The target is a cupin domain-containing protein. Its binding site combines strands and loops, with a hydrophobic patch among polar and charged residues.

Target sequence: MVEPVNLKEHIEYSTGSVVSRTLKENRAGTITLFAFDAGQGLSEHSAPFDAVVQVIDGEGRFIIGGEEHDLKSGQLIIMPANVPHAVRAKQKFKMLLTMLRA

The starting binder is an antibody Fv: VH: QVQLQQSGPRLVRPSQTLSLTCAISGDSVSSLYIPWSWIRQSPSRGLEWLGRTVYKSKWNNEYAVSVKSRITVNPDTSRNQFTLQLNSVTPEDTALYYCARIGSGLLGGYFAYWGQGTLVTVSS VL: QSALTQPASVSGSPGQSITISCTGTSSDIGKYDYVTWYQQHPDKAPKVLLYYVNIRPSGVSSRFSGSKSGNTASLTISGLQAEDQADYHCSSYTSSKQWVFGGGTKLTVL

Predicted structure:
Amino acid sequence: MVEPVNLKEHIEYSTGSVVSRTLKENRAGTITLFAFDAGQGLSEHSAPFDAVVQVIDGEGRFIIGGEEHDLKSGQLIIMPANVPHAVRAKQKFKMLLTMLRA
Amino acid sequence: QVQLQQSGPRLVRPSQTLSLTCAISGDSVSSLYIPWSWIRQSPSRGLEWLGRTVYKSKWNNEYAVSVKSRITVNPDTSRNQFTLQLNSVTPEDTALYYCARIGSGLLGGYFAYWGQGTLVTVSS
Amino acid sequence: QSALTQPASVSGSPGQSITISCTGTSSDIGKYDYVTWYQQHPDKAPKVLLYYVNIRPSGVSSRFSGSKSGNTASLTISGLQAEDQADYHCSSYTSSKQWVFGGGTKLTVL
């Protein structure tokens, strides 16, 4: 049986670090939770696939193609394939990342 | 679940070709931008990445400098597997050989899935 | 002969913290954040502890943490436990498109 999960509770913050939890991975893509402590982030990189980000707790900063976007819990943004992006946590936050491998 | 199952001989004579096969379940060898790698481990050298094949509109291979002249990694889409061929082996090629796949998520530049390992001895 | 330098062995007592270093160059650890730490128990394949310097998969104990400064990455294990006795390997990616590993560190828990 498949049981629903409470996304906020399904991953916990860890001091001075970033935690990840992969919920699903197959040929079509991935679904991964991330929890960022304050001051953490992901340095600038790009991927050959679109990444759909949903902030599920707190507020995060996303730099996409050089443009800054601040997202609150409940907001979604798409980081397009082959566009450099970075993530910054001024405050701790959690996100759900869905990568579409197409 | 991605699983990697290795097969191949465990004893190879010097100057011959070492050949190993890695069968894939739960994924496709032709999955876009997924590298399929061979890594070996010996007491004197630790873990060594040997090379990989990856499909990016065509098949692309990259090999470790130390073995580049002797190695071939080939995909086989019909059997959903990939192979290692290492030519002209010497006793220094004696090692535990692993096939491995990189994680496919964002920042998946690490070897997340490993085969069971095949200890290959090169001896006369 | 390994591209990355690790101490051959480290030891500690239960409850203590230990740090394992991994030193590379400006062409690998100093250039990219693809630093990964693997734990390997006898007769088993390596298992990921941390990737991208300090990202910890949720199934891995929070006692494991990572950092880097310049050309040196570090794995810290706090609250050392008997089951932490294993081999530890670091890896990185180079500007010449090579995956490289450290020589490995044997951790003994006294």
């Amino acid at each position: 049986m498949v049981e629903p999960v409470n996304l906020k509770e399904h991953i916990e913050y860890s001091t001075g670090s970033v935690v990840s939890r992969t919920l699903k991975e197959n040929r079509a893509g991935t679904i991964t939770l991330f929890a960022f402590d304050a001051g953490q982030g992901l340095s600038e990189h790009s991927a050959p696939f679109d990444a759909v980000v949903q902030v599920i707790d707190g507020e995060g900063r996303f730099i996409i193609g050089g443009e800054e976007h601040d997202l609150k819990s409940g907001q979604l943004i798409i980081m397009p394939a082959n566009v450099p992006h970075a993530v910054r946590a001024k405050q701790k936050f959690k996100m759900l990342l869905t990568m579409l491998r197409a | 679940q991605v699983q990697l199952q290795q097969s191949g001989p465990r004893l190879v004579r010097p100057s011959q070709t070492l050949s190993l096969t890695c069968a894939i379940s739960g994924d496709s060898v032709s999955s876009l931008y997924i590298p399929w790698s061979w890594i070996r481990q010996s007491p004197s050298r630790g873990l060594e990445w040997l090379g990989r094949t990856v499909y990016k509109s065509k098949w692309n291979n990259e090999y470790a400098v130390s073995v580049k002249s002797r190695i071939t990694v080939n995909p086989d889409t019909s059997r959903n597997q990939f192979t290692l061929q290492l030519n002209s082996v010497t006793p220094e090629d004696t090692a535990l050989y692993y096939c491995a796949r990189i994680g496919s998520g964002l920042l998946g530049g690490y070897f997340a899935y490993w085969g069971q390992g095949t200890l290959v001895t090169v001896s006369s | 002969q390994s591209a990355l330098t690790q101490p051959a062995s480290v030891s500690g007592s239960p409850g203590q913290s230990i740090t394992i270093s991994c030193t590379g160059t400006s062409s690998d650890i100093g250039k990219y954040d693809y630093v990964t730490w693997y734990q390997q128990h006898p007769d088993k394949a390596p298992k990921v502890l941390l990737y991208y310097v300090n990202i910890r998969p949720s199934g891995v104990s929070s006692r494991f943490s990572g950092s880097k400064s310049g050309n040196t990455a570090s794995l810290t294990i706090s609250g050392l436990q008997a089951e932490d006795q294993a081999d530890y390997h670091c890896s990185s990616y180079t500007s010449s498109k090579q995956w490289v590993f450290g020589g490995g560190t044997k951790l003994t828990v006294l």

Numbering runs sequentially along each chain. All structures and outcomes here are computed rather than measured, so any effect on binding is a prediction. Each candidate is built on the current lead and compared with it, beginning with the starting design.

What does heavy-chain Ser104Gly do in CDR-H3, where the serine hydrogen-bonds to target Glu25 through its side chain and to target Glu25 and Arg101 through its backbone? The candidate is far inferior by the score and is dropped. Its binding geometry cannot be predicted reliably, though losing the hydroxyl and loosening the loop are plausible causes.

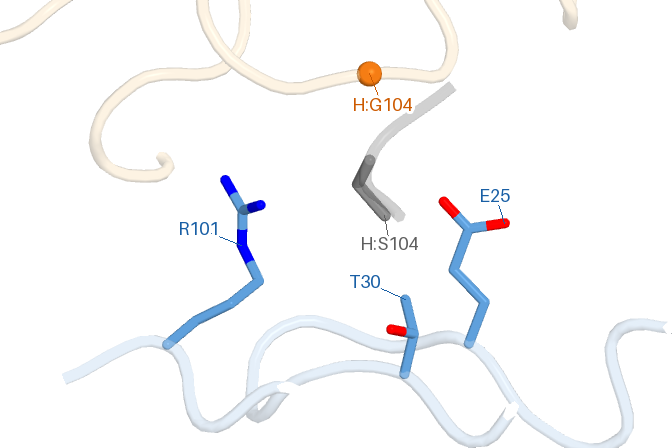
Heavy-chain Ser104Gly overlaid on the earlier pose near target Glu25, Thr30 and Arg101, with the old side chain gray, the new residue orange and the target blue. Dashes in these pictures mark polar contacts in a single prediction; only those that persist from model to model count as bonds in the text.

How does heavy-chain Gly109Tyr fare, at a CDR-H3 position with no consistent target contact? It is superior by the score and becomes the current lead. The tyrosine has no consistent contact either, so the interface does not explain the gain; it may steady the loop.

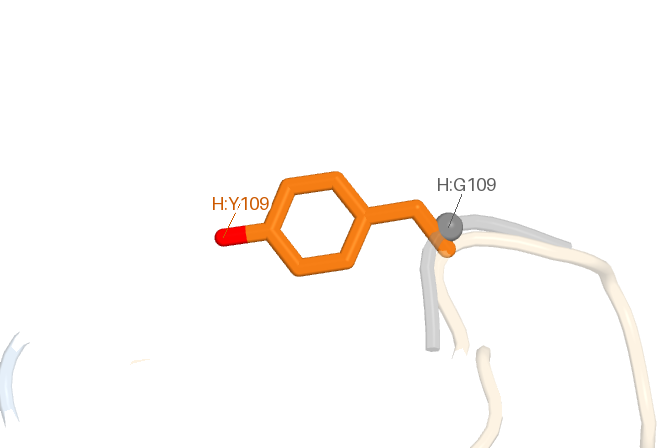
Heavy-chain Gly109Tyr, with no target residue near enough to show.

What follows from light-chain Pro57Tyr, whose CDR-L2 proline only grazes target Ser20? By the score, the candidate is inferior. Tyrosine also just grazes that serine. Despite some new contacts elsewhere, neighboring light-chain Ser58 loses its backbone pairing with target Ser20 and its packing against target Arg21. Proline may hold this segment in shape beside the target strand.

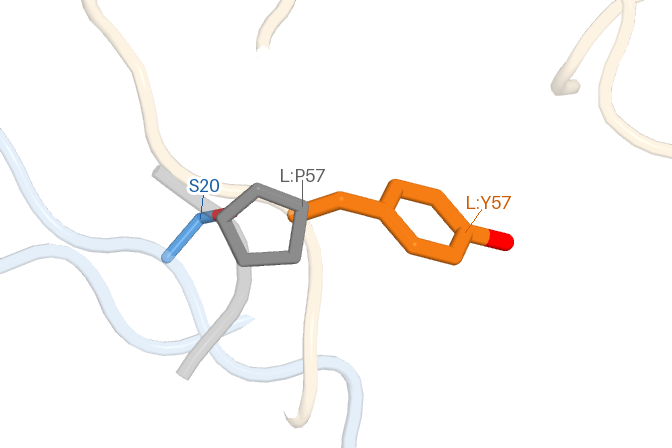
Light-chain Pro57Tyr beside target Ser20.

Light-chain Tyr52 in CDR-L2 rests against target Leu42 and hydrogen-bonds to the backbone and side chain of target Ser43, so what does Tyr52Arg change? The two designs are about level by the score, and the current lead stays. Arginine keeps both hydrogen bonds but not the packing, suggesting that the polar role matters more here.

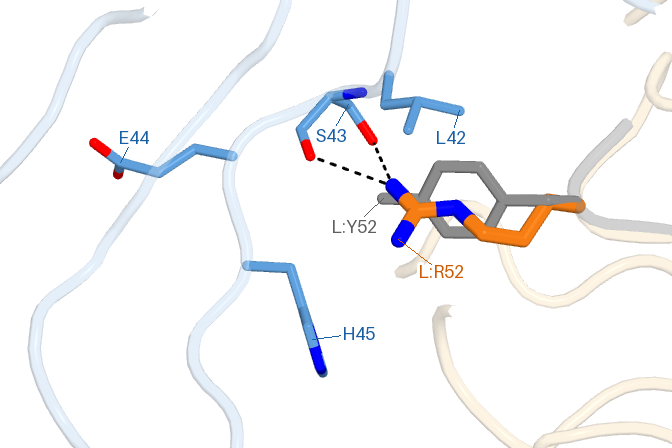
Light-chain Tyr52Arg with target Leu42, Ser43, Glu44 and His45.

What happens with heavy-chain Leu106Ile, where the CDR-H3 leucine nestles against target Leu97 and Met99? The mutation is inferior by the score. Isoleucine touches target Phe34, His45 and Leu97 but leaves Met99, and heavy-chain Tyr113 stops packing against target Glu25. Branching closer to the backbone may fit this hydrophobic patch less well.

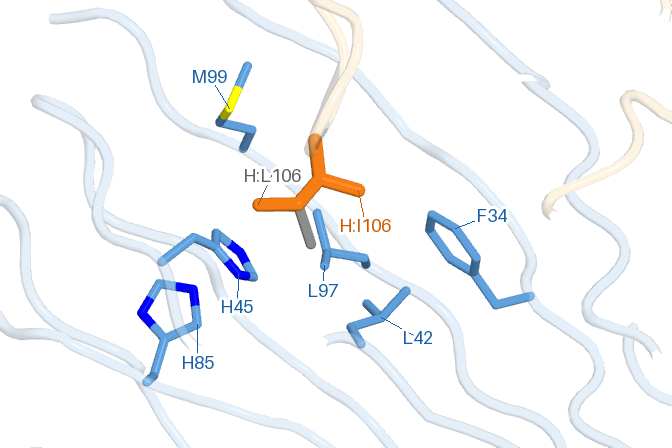
Heavy-chain Leu106Ile among target Phe34, His45, Leu97 and Met99.

What is the effect of light-chain Asp33Leu, replacing a CDR-L1 aspartate that hydrogen-bonds to target Ser43? This candidate is inferior by the score. Leucine merely brushes the serine, light-chain Tyr52 loses its bond to the same side chain, and some heavy-chain contacts lapse. The target's hydroxyl probably needs a polar partner.

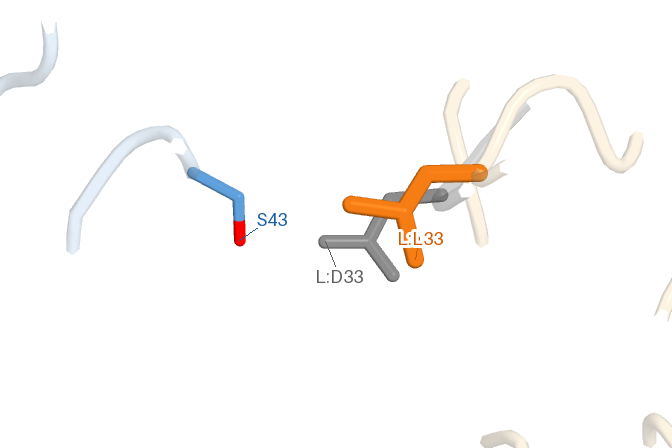
Light-chain Asp33Leu next to target Ser43.

How does heavy-chain Leu32Thr compare, given that this CDR-H1 leucine leans on target Phe49 and makes a backbone hydrogen bond to target Arg101? It is far superior by the score and joins heavy-chain Gly109Tyr in the current lead. Threonine keeps the backbone bond and gives up the packing. No new contact accounts for the gain, though a smaller, polar residue may suit the loop better.

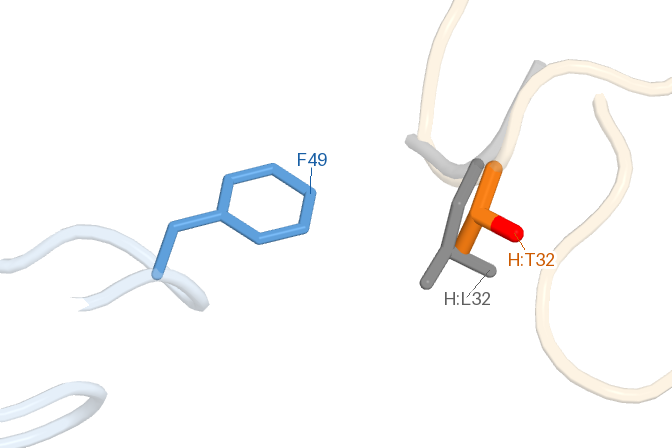
Heavy-chain Leu32Thr near target Phe49.

What comes of heavy-chain Leu107Gly, which removes a CDR-H3 side chain lying against target Leu42 and His45? The result is inferior by the score. Glycine hardly reaches the histidine. Although CDR-H1 picks up contacts, heavy-chain Thr32 and Ser104 lose their backbone bonds to the target, suggesting that the leucine helps seat the wider interface.

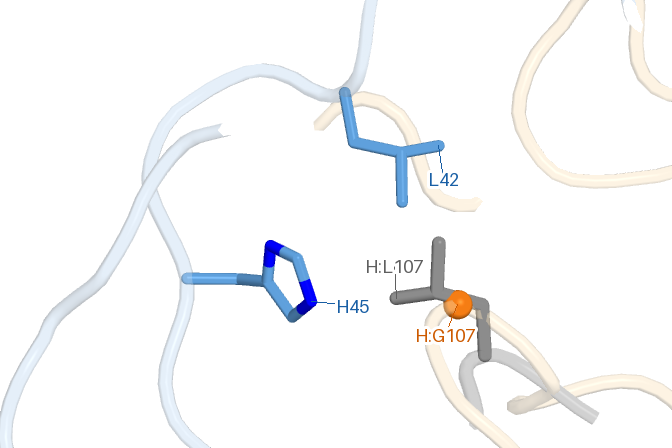
Heavy-chain Leu107Gly with target Leu42 and His45.

And heavy-chain Leu107Phe, which puts a ring where that leucine meets target Leu42 and His45? By the score it is far inferior. Phenylalanine keeps both contacts, while heavy-chain Leu106 reaches target His85 and light-chain Tyr34 engages target His45. These additions do not explain the decline. Taken with the glycine result, it suggests a space suited to leucine's size and shape.

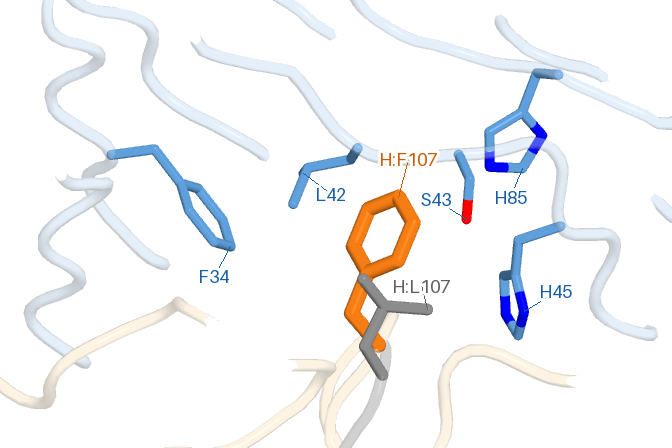
Heavy-chain Leu107Phe among target Phe34, Leu42, His45 and His85.

Where does light-chain Asp33Gly stand, taking away the CDR-L1 side chain that bonds to target Ser43? It proves far inferior by the score. Glycine makes no lasting target contact, and heavy-chain Leu106 parts from target His45. Both replacements at this position lose the hydrogen bond, the likely shared cost, and glycine may also loosen the loop.

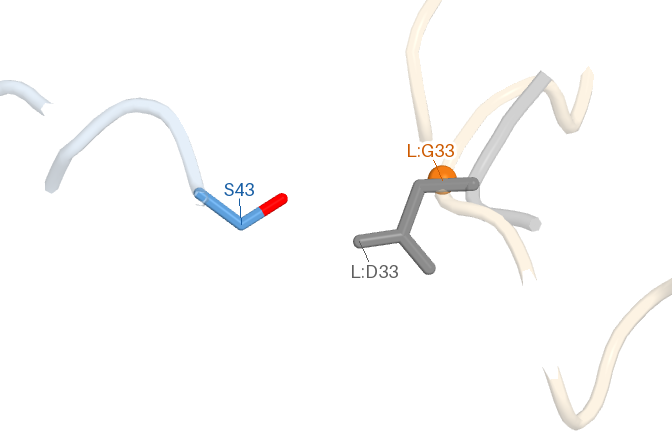
Light-chain Asp33Gly near target Ser43.

How does heavy-chain Ser104Gly behave in the current lead, where the serine both hydrogen-bonds to and packs against target Glu25 and Arg101? Here it is inferior by the score. Only its backbone bond to target Glu25 survives, and heavy-chain Arg101 comes close to the like-charged target Arg101. Both tests suggest that serine organizes this polar cluster.

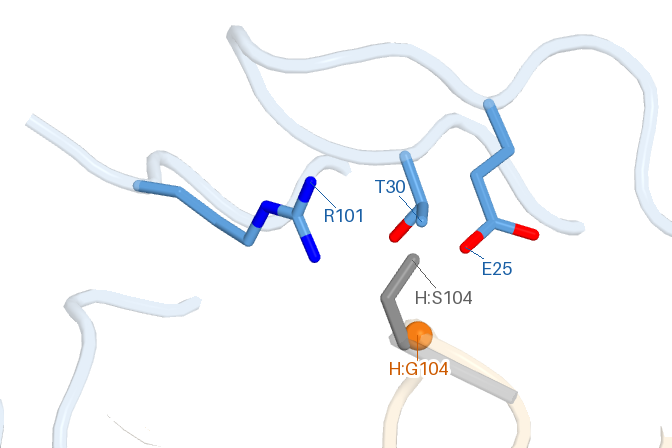
Heavy-chain Ser104Gly with target Glu25, Thr30 and Arg101.

What does heavy-chain Ile34Glu bring to CDR-H1, where isoleucine lies against target Arg101? The candidate is inferior by the score. Glutamate forms a salt bridge with that arginine, but the isoleucine's packing goes, as does contact between heavy-chain Leu106 and target His45. The charge pair may not repay the lost packing and the cost of stripping water from a carboxylate.

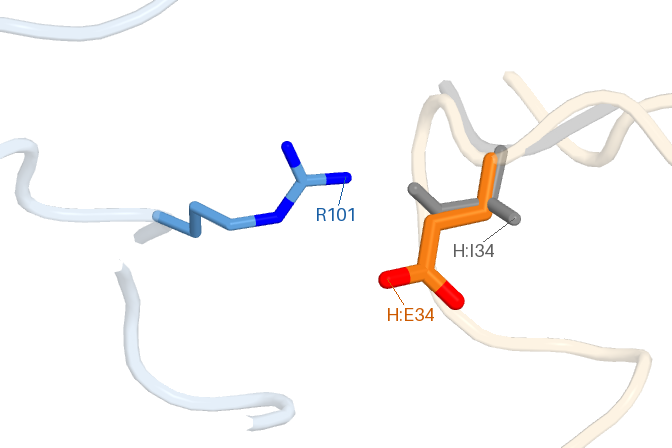
Heavy-chain Ile34Glu beside target Arg101.

What about heavy-chain Gly105Asn, at a CDR-H3 glycine that skims target Glu25, Thr30 and Met99? This mutation is far inferior by the score. Asparagine makes only glancing contacts, while heavy-chain Ser104 loses its backbone bond to target Glu25 and heavy-chain Thr32 loses its own to target Arg101. The loop probably relies on glycine's small size or backbone freedom.

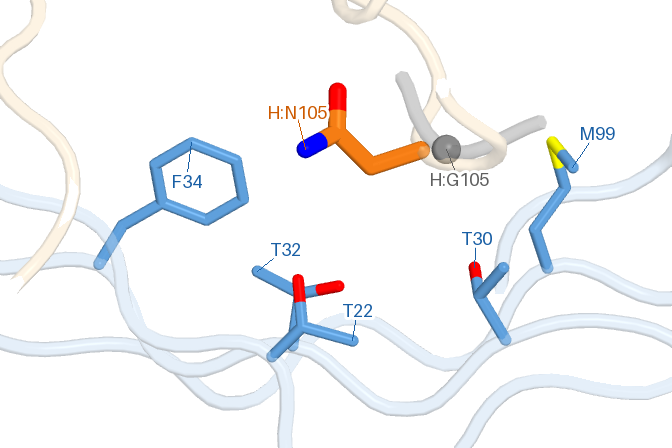
Heavy-chain Gly105Asn near target Thr30, Thr32, Phe34 and Met99.

Light-chain Asn54 in CDR-L2 hydrogen-bonds to target Gln40, so how does Asn54Lys perform? It is roughly equal by the score and is not adopted. Lysine bonds to the same glutamine, which suggests room for polar side chains of different lengths.

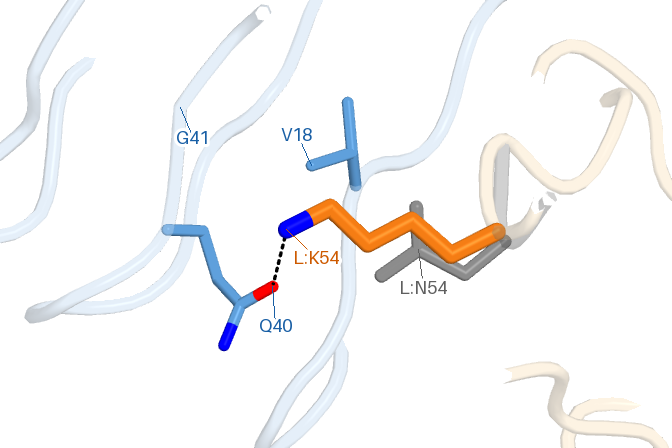
Light-chain Asn54Lys with target Val18, Gln40 and Gly41.

What does heavy-chain Leu106Ile do now that the leucine touches target His45 as well as Leu97 and Met99? Against the current lead, it is far inferior by the score. Isoleucine packs only against target Phe34 and Leu97. It misses target Met99 in both tests, supporting the inference that shape matters here along with hydrophobicity.

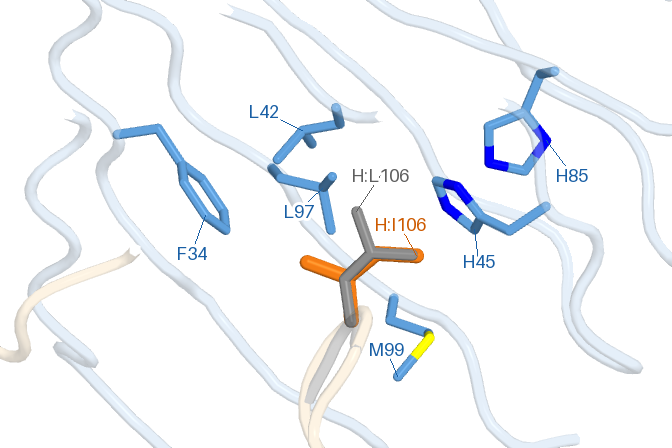
Heavy-chain Leu106Ile with target Phe34, His45, Leu97 and Met99.

What results from heavy-chain Tyr33Asp, whose CDR-H1 tyrosine sits against target Pro48 and Phe49? The candidate is superior by the score and becomes the current lead. Aspartate retains both contacts and adds a backbone hydrogen bond to target Arg101. That bond may help, as may a negative charge near the arginine, although no salt bridge appears.

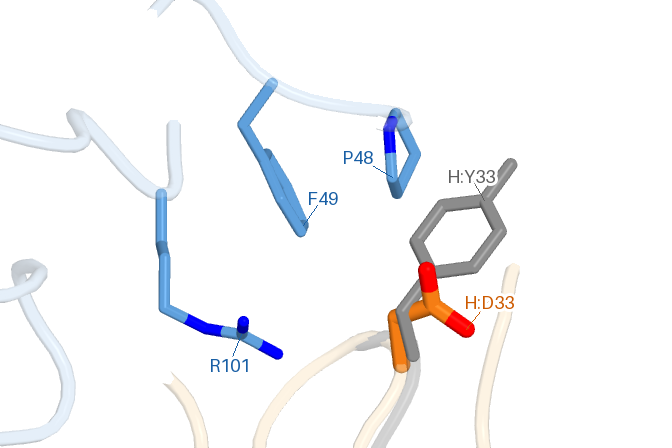
Heavy-chain Tyr33Asp with target Pro48, Phe49 and Arg101.

How does heavy-chain Ser28Met turn out, where the CDR-H1 serine touches target Arg27? It is comparable by the score, so serine stays. Methionine touches the same arginine, and its extra length seems to add little.

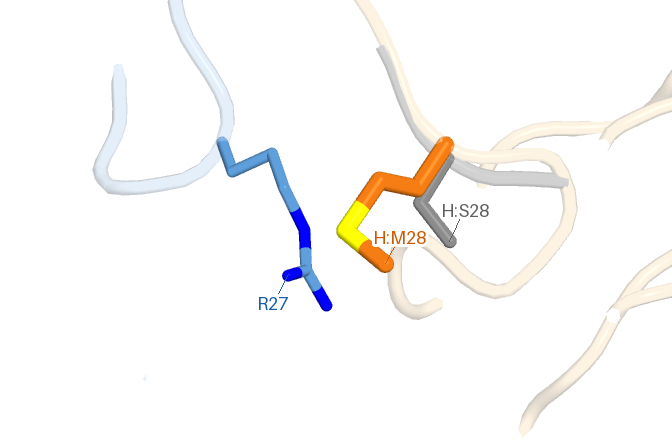
Heavy-chain Ser28Met beside target Arg27.

The best design overall carries heavy-chain Leu32Thr/Tyr33Asp/Gly109Tyr, with the light chain unchanged. It is far superior to the start by the score, and its interface is predicted with confidence. In this model, heavy-chain Thr32 also packs against target Phe49.

Final sequence: VH: QVQLQQSGPRLVRPSQTLSLTCAISGDSVSSTDIPWSWIRQSPSRGLEWLGRTVYKSKWNNEYAVSVKSRITVNPDTSRNQFTLQLNSVTPEDTALYYCARIGSGLLGYYFAYWGQGTLVTVSS VL: QSALTQPASVSGSPGQSITISCTGTSSDIGKYDYVTWYQQHPDKAPKVLLYYVNIRPSGVSSRFSGSKSGNTASLTISGLQAEDQADYHCSSYTSSKQWVFGGGTKLTVL

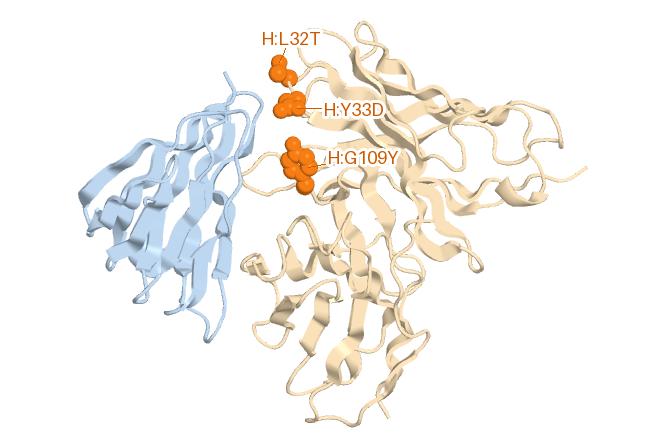
The final complex, with the target pale blue, the binder pale orange and the side chains that differ from the start as orange spheres.

Against this target, the predictions favor a closely fitted CDR-H3. That means leucines at heavy-chain 106 and 107 against target Leu42, His45, Leu97 and Met99, glycine at heavy-chain 105, and heavy-chain Ser104 bonded to target Glu25 and Arg101. Tyrosine is preferred to glycine at heavy-chain 109 despite making no steady contact. In CDR-H1, they favor small polar residues, heavy-chain Thr32 and Asp33, whose backbones bond to target Arg101 while hydrophobic heavy-chain Ile34 rests against it.

On the light chain, the predictions favor hydrogen-bonding side chains at positions 33 and 52 for target Ser43 and at 54 for target Gln40, with light-chain Pro57 kept in the segment that pairs with target Val18 and Ser20. Light-chain 52 and 54 and heavy-chain 28 tolerate the alternatives tested. The predictions argue against reshaping the CDR-H3 leucines, enlarging the glycine beside them, removing the polar side chains at heavy-chain 104 or light-chain 33, and trading the packing at heavy-chain 34 for a salt bridge.